Single swaps in a minibinder against a DNA polymerase beta domain protein region

The target was a DNA polymerase beta domain protein region from Caldicellulosiruptor.

Target sequence: MKFGIEDTIFEKIIELIRNEKSIKKAILFGSRARGDYKNNSDIDIAIVVDGETTAGFKLDLDEAAGLYKVDIIELDKLEDEVFKNKILKEGIVIFERGV

Starting minibinder sequence: NYSEEEVERIVREVVRELSERLRRLVEKHPDDVERGLAWIRPQVRKRVAEKISASISEEQVDEILLRSMRRLKKLMREVLEEVKAKRAAAQQ

Predicted complex (target, then binder):
Amino acid sequence: MKFGIEDTIFEKIIELIRNEKSIKKAILFGSRARGDYKNNSDIDIAIVVDGETTAGFKLDLDEAAGLYKVDIIELDKLEDEVFKNKILKEGIVIFERGV
Amino acid sequence: NYSEEEVERIVREVVRELSERLRRLVEKHPDDVERGLAWIRPQVRKRVAEKISASISEEQVDEILLRSMRRLKKLMREVLEEVKAKRAAAQQ
Repeated sequence: MKFGIEDTIFEKIIELIRNEKSIKKAILFGSRARGDYKNNSDIDIAIVVDGETTAGFKLDLDEAAGLYKVDIIELDKLEDEVFKNKILKEGIVIFERGV
Repeated sequence: NYSEEEVERIVREVVRELSERLRRLVEKHPDDVERGLAWIRPQVRKRVAEKISASISEEQVDEILLRSMRRLKKLMREVLEEVKAKRAAAQQ
């Protein structure tokens, strides 16, 4: 398990993110990044995108996640600077393109 | 393309049509989460296909599917918590 997420589910999520060419970076945040998650906690992911994700990306993530809820936000579209800085401070980079 | 109100109306109708059957299925098989998940996906796709026109964008179809799936999965979680609570009470 990584971050309380079953390995097969986590690997499917990462593969979906990797296959989205527009995604440059993905940051896990929220309780799973802090370590205070419960079994039913959401999977909170902030993405850095150059362009747009393909149609169906969020649906594919939802299907890969089984009973978990995956929340996707675009980091650069956040206007709340306090929230953005919290993600950057507490978040864990789970994918970065070209690294 | 549909307005936000029309998208939401379709989502509510799909969820309403499937909720009682999903609740009963989850209550009957609370230890088999995959059974509920496997049941939802084709049922949601069928109901959405029955309610949309051929001119709707793929993006809006995916949005309707996503909203519907999320609400039904939330119902599954709620039902599973109800079953867990009843089992805990019965063991005391």

All structures, and each swap's effect on binding, were computed rather than measured.

Step 1. The binder swap K73R was predicted to be highly damaging. In the starting design, K73 on helix 3 formed a salt bridge with target D62, hydrogen-bonded to the backbone of target D62 and G66, and lay against target D62 and L67. With arginine, the binder could not be placed reliably on the target. Arginine retains the positive charge, so charge alone appeared insufficient here. The starting design remained the parent sequence.

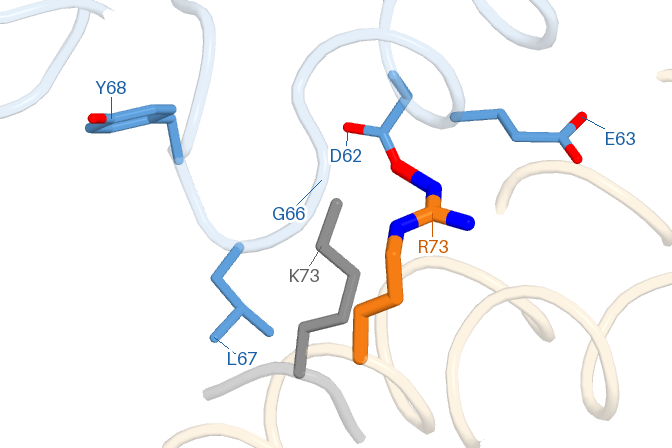
Binder swap K73R, with the old side chain in gray, the new one in orange, and target D62, E63, G66, L67 and Y68 in blue. These views use one predicted model apiece and draw its polar contacts as dashes; the text counts only contacts that most of the models share.

Step 2. V11I, on binder helix 1, left the modelled interaction essentially unchanged. Neither valine nor the slightly larger isoleucine made a lasting contact with the target, which probably explained the indifference. Elsewhere, binder M69 came to touch target L59 and binder R70 formed a salt bridge with target D62, but these additions brought no evident benefit. The swap was not carried forward.

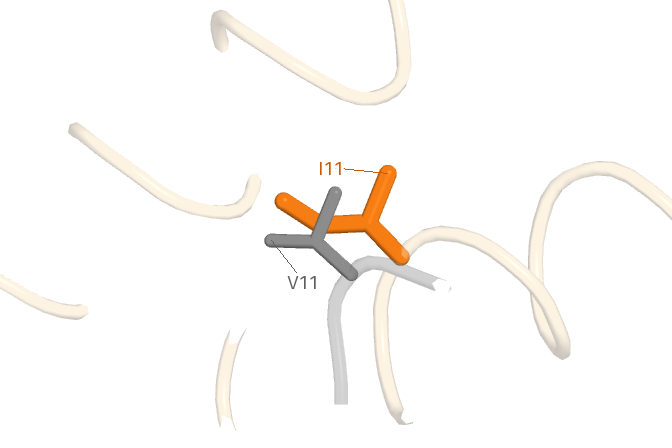
Binder swap V11I, with no target residue near enough to be drawn.

Step 3. The binder carrying K73M was far inferior to the parent sequence by the score and was dropped. No dependable model of the complex emerged. Methionine resembles lysine in being long, flexible and unbranched, but it lacks the charged amino group that had bonded to target D62 and G66. A similar shape without that polar tip was apparently not enough.

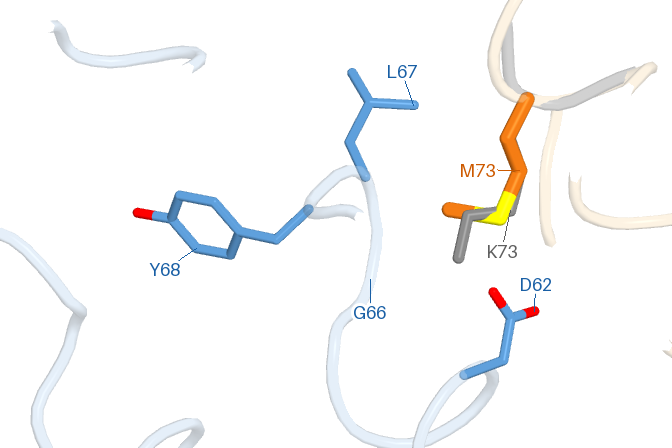
Binder swap K73M, laid onto the parent's pose beside target D62, G66, L67 and Y68.

Step 4. With K73Y in the binder, the modelled interaction became much weaker, and the parent sequence was kept. The variant's position on the target was uncertain, so no contacts could be assigned to tyrosine. Its rigid, neutral ring presumably could replace neither the salt bridge to target D62 nor the way lysine reached the target backbone.

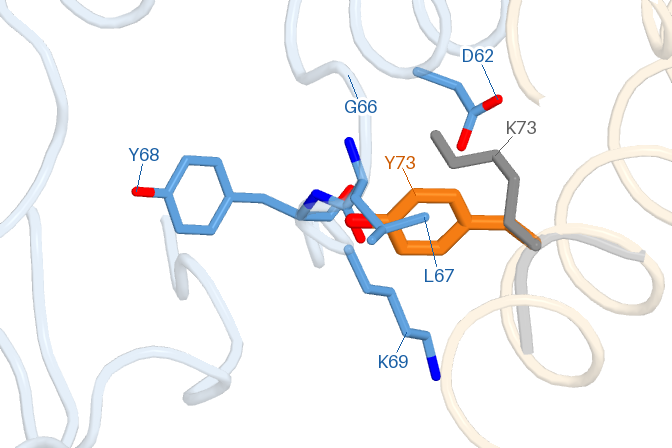
Binder swap K73Y, superimposed on the parent's pose with target D62, G66, L67, Y68 and K69.

Step 5. R70Q, on binder helix 3, was predicted to be advantageous. Arginine had hydrogen-bonded to the backbone of target V70, whereas glutamine rested against the adjacent strand residue, target K69. A neutral side chain may have suited the neighbourhood of that lysine better than a positive one, enough to outweigh the lost hydrogen bond. The R70Q variant became the parent sequence.

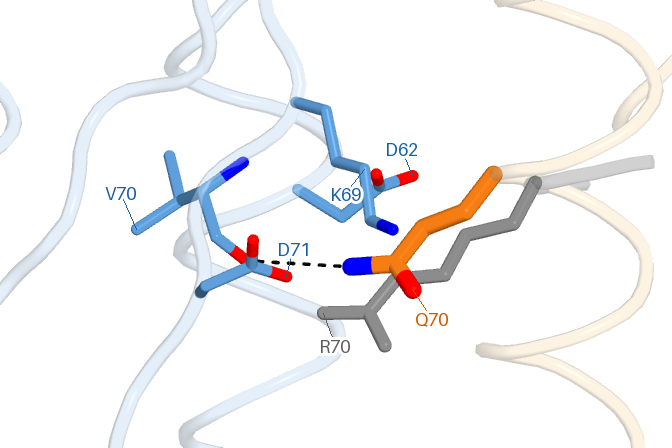
Binder swap R70Q near target D62, K69, V70 and D71.

Step 6. K73Y, now made in the binder containing Q70, was inferior by the score and was not kept. In this parent, K73 hydrogen-bonded to the backbone of target Y68 as well as D62 and G66, and retained its salt bridge. The variant adopted a different pose, in which tyrosine lay against the target's helical residues L59, D62 and E63. These contacts apparently did not make up for the lysine's polar bonds.

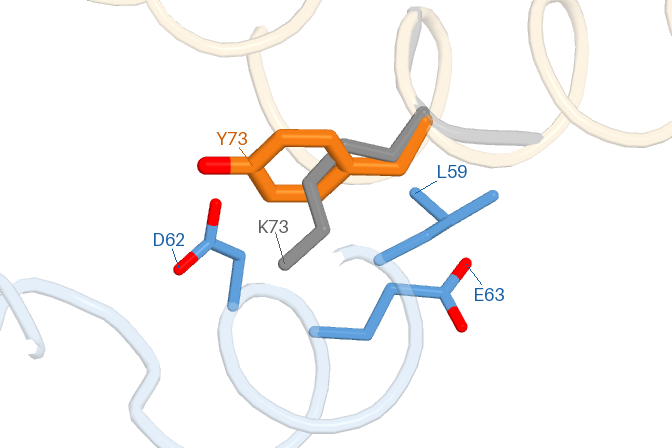
Binder swap K73Y, with the old binder laid onto the new pose beside target L59, D62 and E63.

Step 7. The modelled interaction weakened sharply with L66R on binder helix 3, and the swap was discarded. Leucine had nestled against target K58, L59 and D62; arginine still met K58 and D62 but no longer L59. Binder K73 lost both its close contact and its salt bridge with target D62, and binder R41 parted from target E63. A new salt bridge from binder R45 to target E63 and a hydrogen bond from binder Q70 to target D62 did not compensate. A charge in this partly hydrophobic patch seemed to unsettle the surrounding interface.

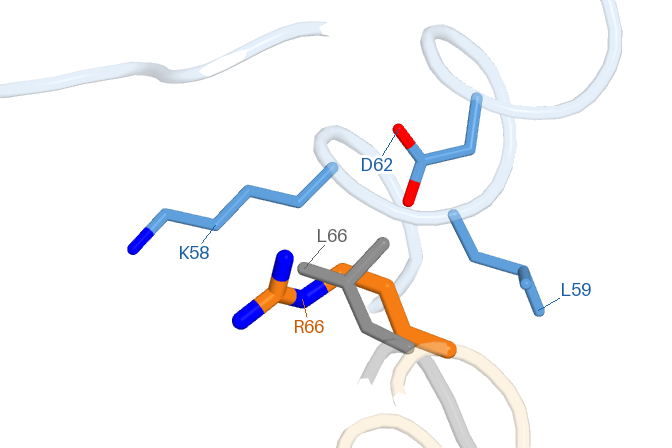
Binder swap L66R with target K58, L59 and D62.

Step 8. R77E, on binder helix 3, was predicted to be damaging, so the parent sequence stood. Arginine had both leaned on target L67 and hydrogen-bonded to its backbone. Glutamate stayed in contact with L67 but lost the bond, consistent with a carboxylate being unable to donate one. The likely cost was giving up that bond with no new contact in return.

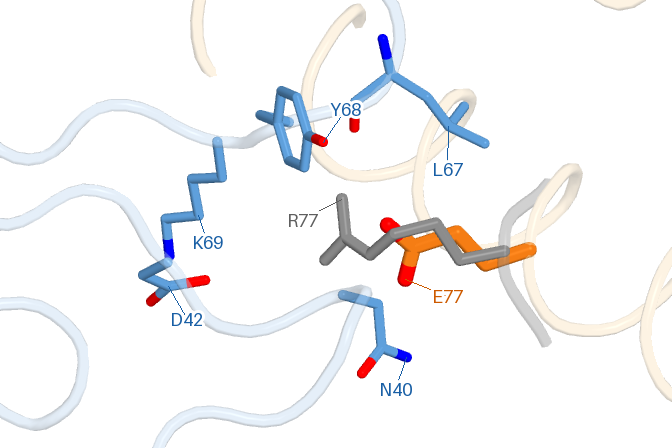
Binder swap R77E among target N40, D42, L67, Y68 and K69.

Step 9. K73R, repeated in the binder containing Q70, was far inferior by the score and was set aside. As in step 1, no trustworthy arrangement of the two chains was found. Glutamine at binder position 70 had evidently not made arginine an acceptable substitute for the lysine that engaged target D62, G66 and Y68.

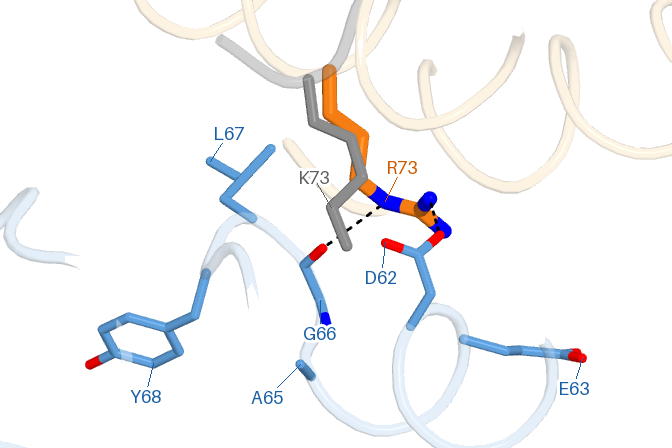
Binder swap K73R beside target D62, E63, A65, G66, L67 and Y68.

Step 10. The binder swap R77Y was predicted to be tolerated, with no clear gain or loss. Tyrosine gave up arginine's contact and backbone hydrogen bond with target L67 and instead met N40, in another target loop. The new contact may have offset the losses, a compensation that glutamate had lacked in step 8. The parent sequence was unchanged.

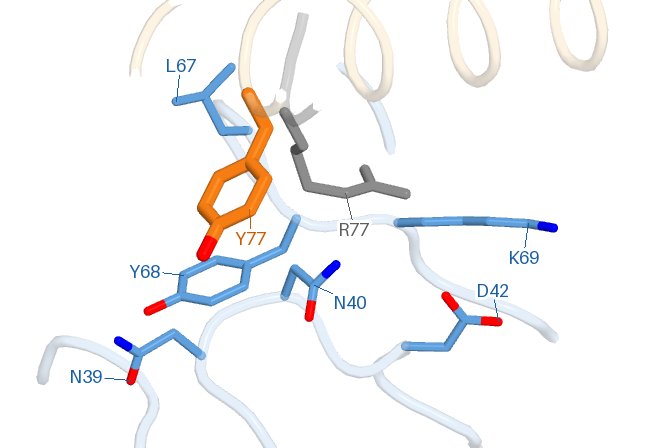
Binder swap R77Y with target N39, N40, D42, L67, Y68 and K69.

Step 11. With R77W in the binder, the modelled interaction became stronger. Tryptophan preserved the contact and backbone hydrogen bond with target L67 while also spreading across target N39, N40 and Y68. Its indole offers a broad surface together with an NH donor, and so probably combined what arginine and tyrosine had each provided. The gain came although binder K73 no longer pressed against target D62; their salt bridge and hydrogen bond survived. The parent sequence now carried R70Q and R77W.

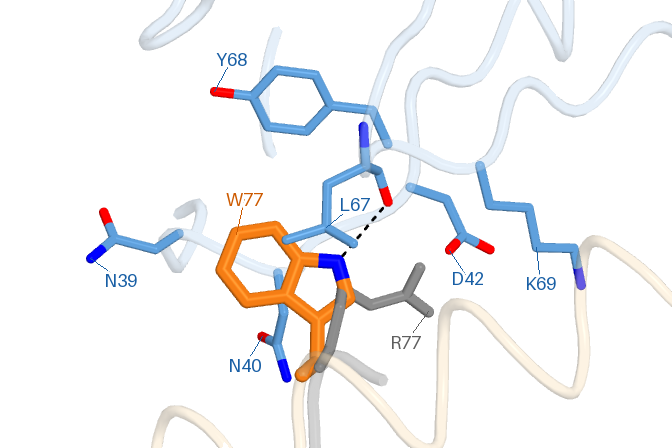
Binder swap R77W with target N39, N40, D42, L67, Y68 and K69.

Step 12. K73F in this binder was predicted to be severely damaging and was not adopted. The complex could not be modelled with confidence. Phenylalanine has neither a charge nor a side-chain hydrogen-bond donor, which suggested that hydrophobic bulk near target L67 could not stand in for lysine's bonds to target D62, G66 and Y68.

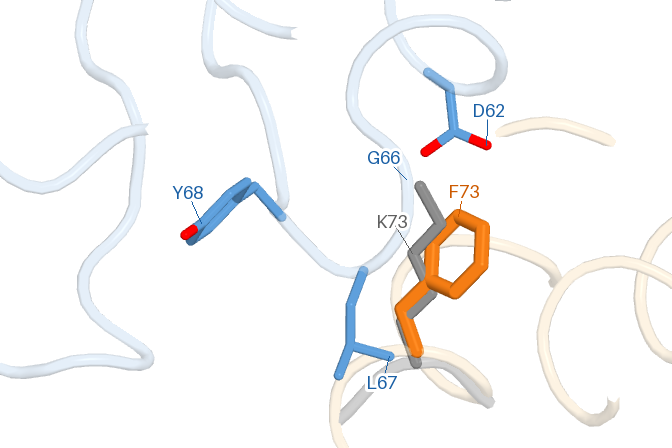
Binder swap K73F, laid onto the parent's pose near target D62, G66, L67 and Y68.

Step 13. K73Y, made in the binder containing both Q70 and W77, was far inferior by the score, and lysine was retained. Unlike in step 6, no credible alternative pose appeared. The wider loop contacts of binder W77 had seemingly not relieved the interface of its dependence on K73.

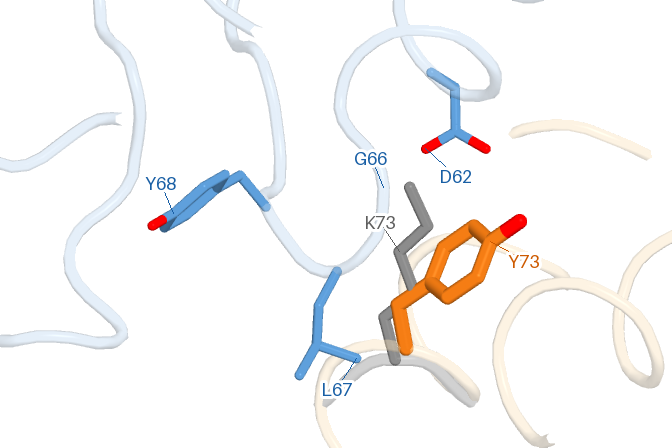
Binder swap K73Y, overlaid on the parent's pose with target D62, G66, L67 and Y68.

Step 14. L37M, on binder helix 2, made the modelled interaction much weaker and was rejected. Leucine had covered target G66 and L67, whereas methionine touched only L67. Glycine leaves its backbone exposed, and branched leucine may have fitted that surface more snugly than flexible methionine. Even so, the small change in contacts did not fully explain so large an effect.

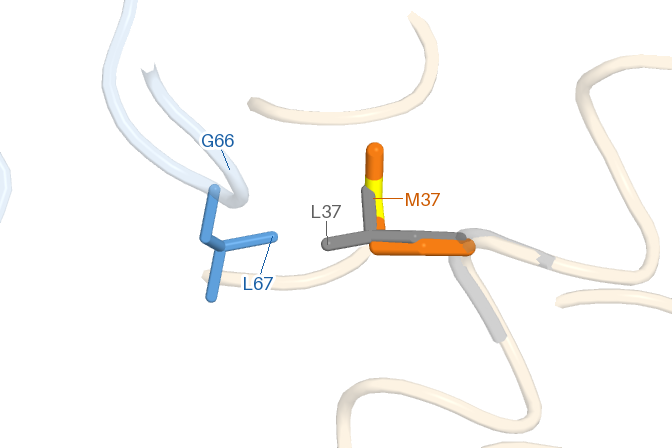
Binder swap L37M next to target G66 and L67.

Step 15. R41T, also on binder helix 2, was predicted to be strongly damaging, leaving the parent sequence as it was. Arginine had lain against target E63, which threonine only grazed. Binder D62 also lost its contact with target L59, while binder R45 gained a salt bridge to target E63 and binder K73 a contact with target G66. Threonine was probably too short for this position, and pairing E63 with another arginine did not appear to be an adequate replacement.

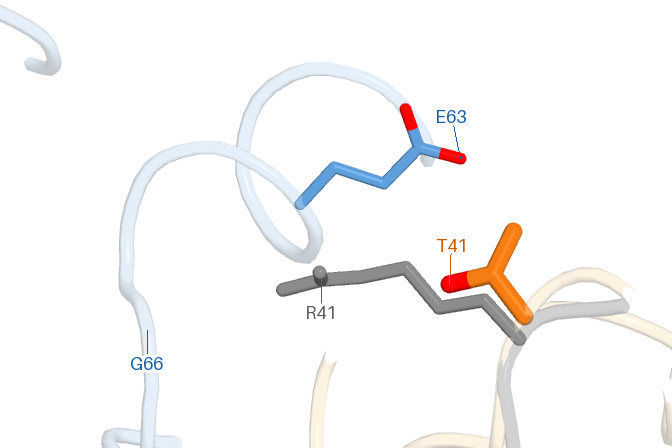
Binder swap R41T with target E63 and G66.

Step 16. The binder carrying L66S was far inferior by the score and was not taken further. Where leucine had engaged target K58, L59 and D62, serine made only glancing contact with D62, and binder K73 lost its salt bridge to that residue. Both a long charged replacement (step 7) and a small polar one had thus removed the L59 contact and the salt bridge. Leucine appeared both to cover the target helix and to support the lysine's pairing.

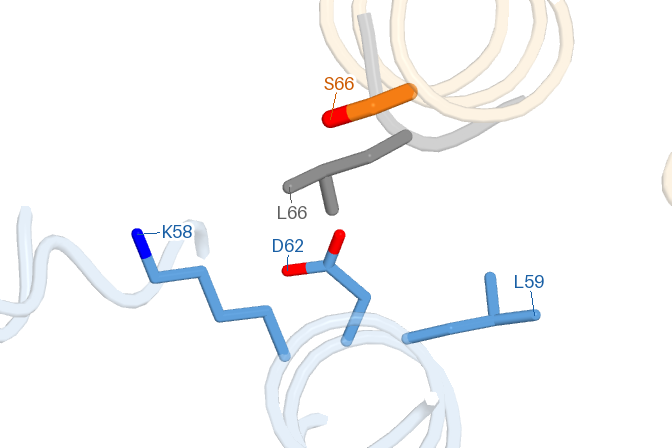
Binder swap L66S beside target K58, L59 and D62.

Step 17. The modelled interaction grew much weaker with K73W in the binder, so the parent sequence was retained. The variant had no well-defined placement on the target. Tryptophan had helped one helical turn away, at binder position 77, but here its large neutral ring was presumably ill matched to the carboxylate and backbone groups that surrounded the lysine's tip.

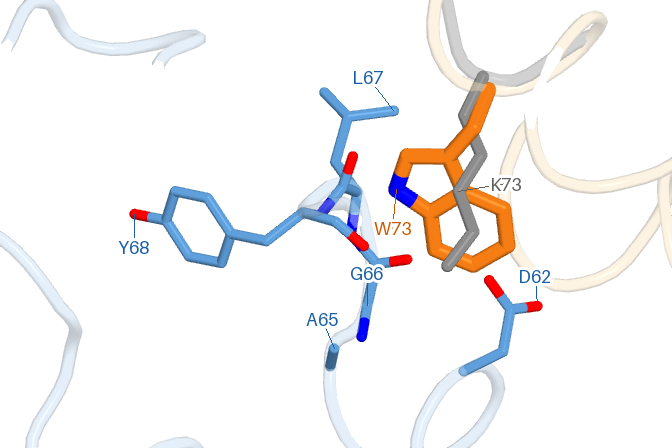
Binder swap K73W, laid onto the parent's pose with target D62, A65, G66, L67 and Y68.

Step 18. K73R, in the binder containing Q70 and W77, was predicted to be highly damaging and was dropped. This time arginine's contacts could be assigned: it kept the salt bridge to target D62, the backbone hydrogen bonds to D62 and G66, and the contact with L67. It bonded to the backbone of target L67 in place of Y68, and rested against Y68. Such similar contacts did not account for the large loss, although the broad, flat guanidinium group may have fitted less well than lysine's compact amino group.

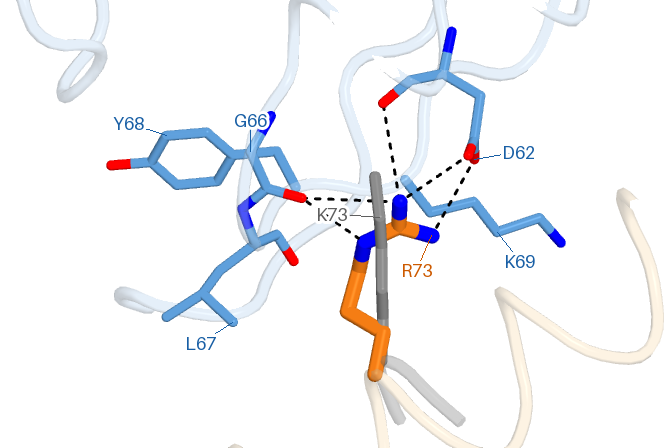
Binder swap K73R among target D62, G66, L67, Y68 and K69.

Step 19. The swap D62Y, on helix 3 of the binder, gave a design superior by the score. The binder's aspartate had hydrogen-bonded to the backbone of target G56 and touched target L59. Tyrosine gave up that bond and lay across target A55, G56 and L59, while binder E58 gained a contact with target A55. An aromatic ring probably suited this largely nonpolar patch, where alanine and glycine leave room for a flat side chain, better than a short charged group did. The swap was kept.

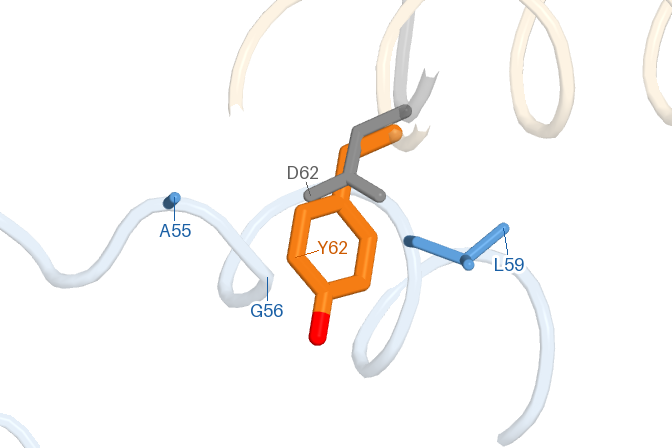
Binder swap D62Y with target A55, G56 and L59.

The best design overall combined D62Y, R70Q and R77W. It was far superior to the starting design by the score, and its interface was predicted with confidence.

Final minibinder sequence: NYSEEEVERIVREVVRELSERLRRLVEKHPDDVERGLAWIRPQVRKRVAEKISASISEEQVYEILLRSMQRLKKLMWEVLEEVKAKRAAAQQ

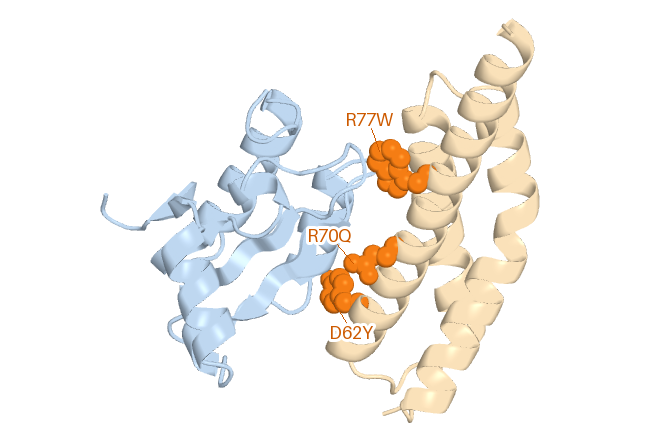
The whole final complex, with the target in pale blue, the binder in pale orange, and the side chains changed by D62Y, R70Q and R77W as orange spheres.

The predictions favored a binder whose helix 3 held a lysine at position 73, paired with target D62 and hydrogen-bonded to the backbone of target D62, G66 and Y68. Aromatic side chains were preferred toward either end of this contact surface: tyrosine at binder position 62 over target A55, G56 and L59, and tryptophan at 77, spanning target N39, N40 and L67 while bonding to the L67 backbone. Between them, the models favored leucine at binder position 66 against target K58, L59 and D62, and neutral glutamine at 70 beside target K69. On binder helix 2, they favored leucine at 37 over target G66 and L67, and a long arginine at 41 reaching target E63. Binder V33 and M76 on target L67, and binder L65 on target L59, added hydrophobic contacts but were never varied.

The predictions argued most consistently against replacing binder K73, whether with arginine, methionine or an aromatic residue. They also disfavored arginine or serine at binder position 66, methionine at 37, threonine at 41 and glutamate at 77. In these models, the target preferred a lysine at the polar centre of the site, close-fitting leucines nearby and broad aromatic rings at the edges.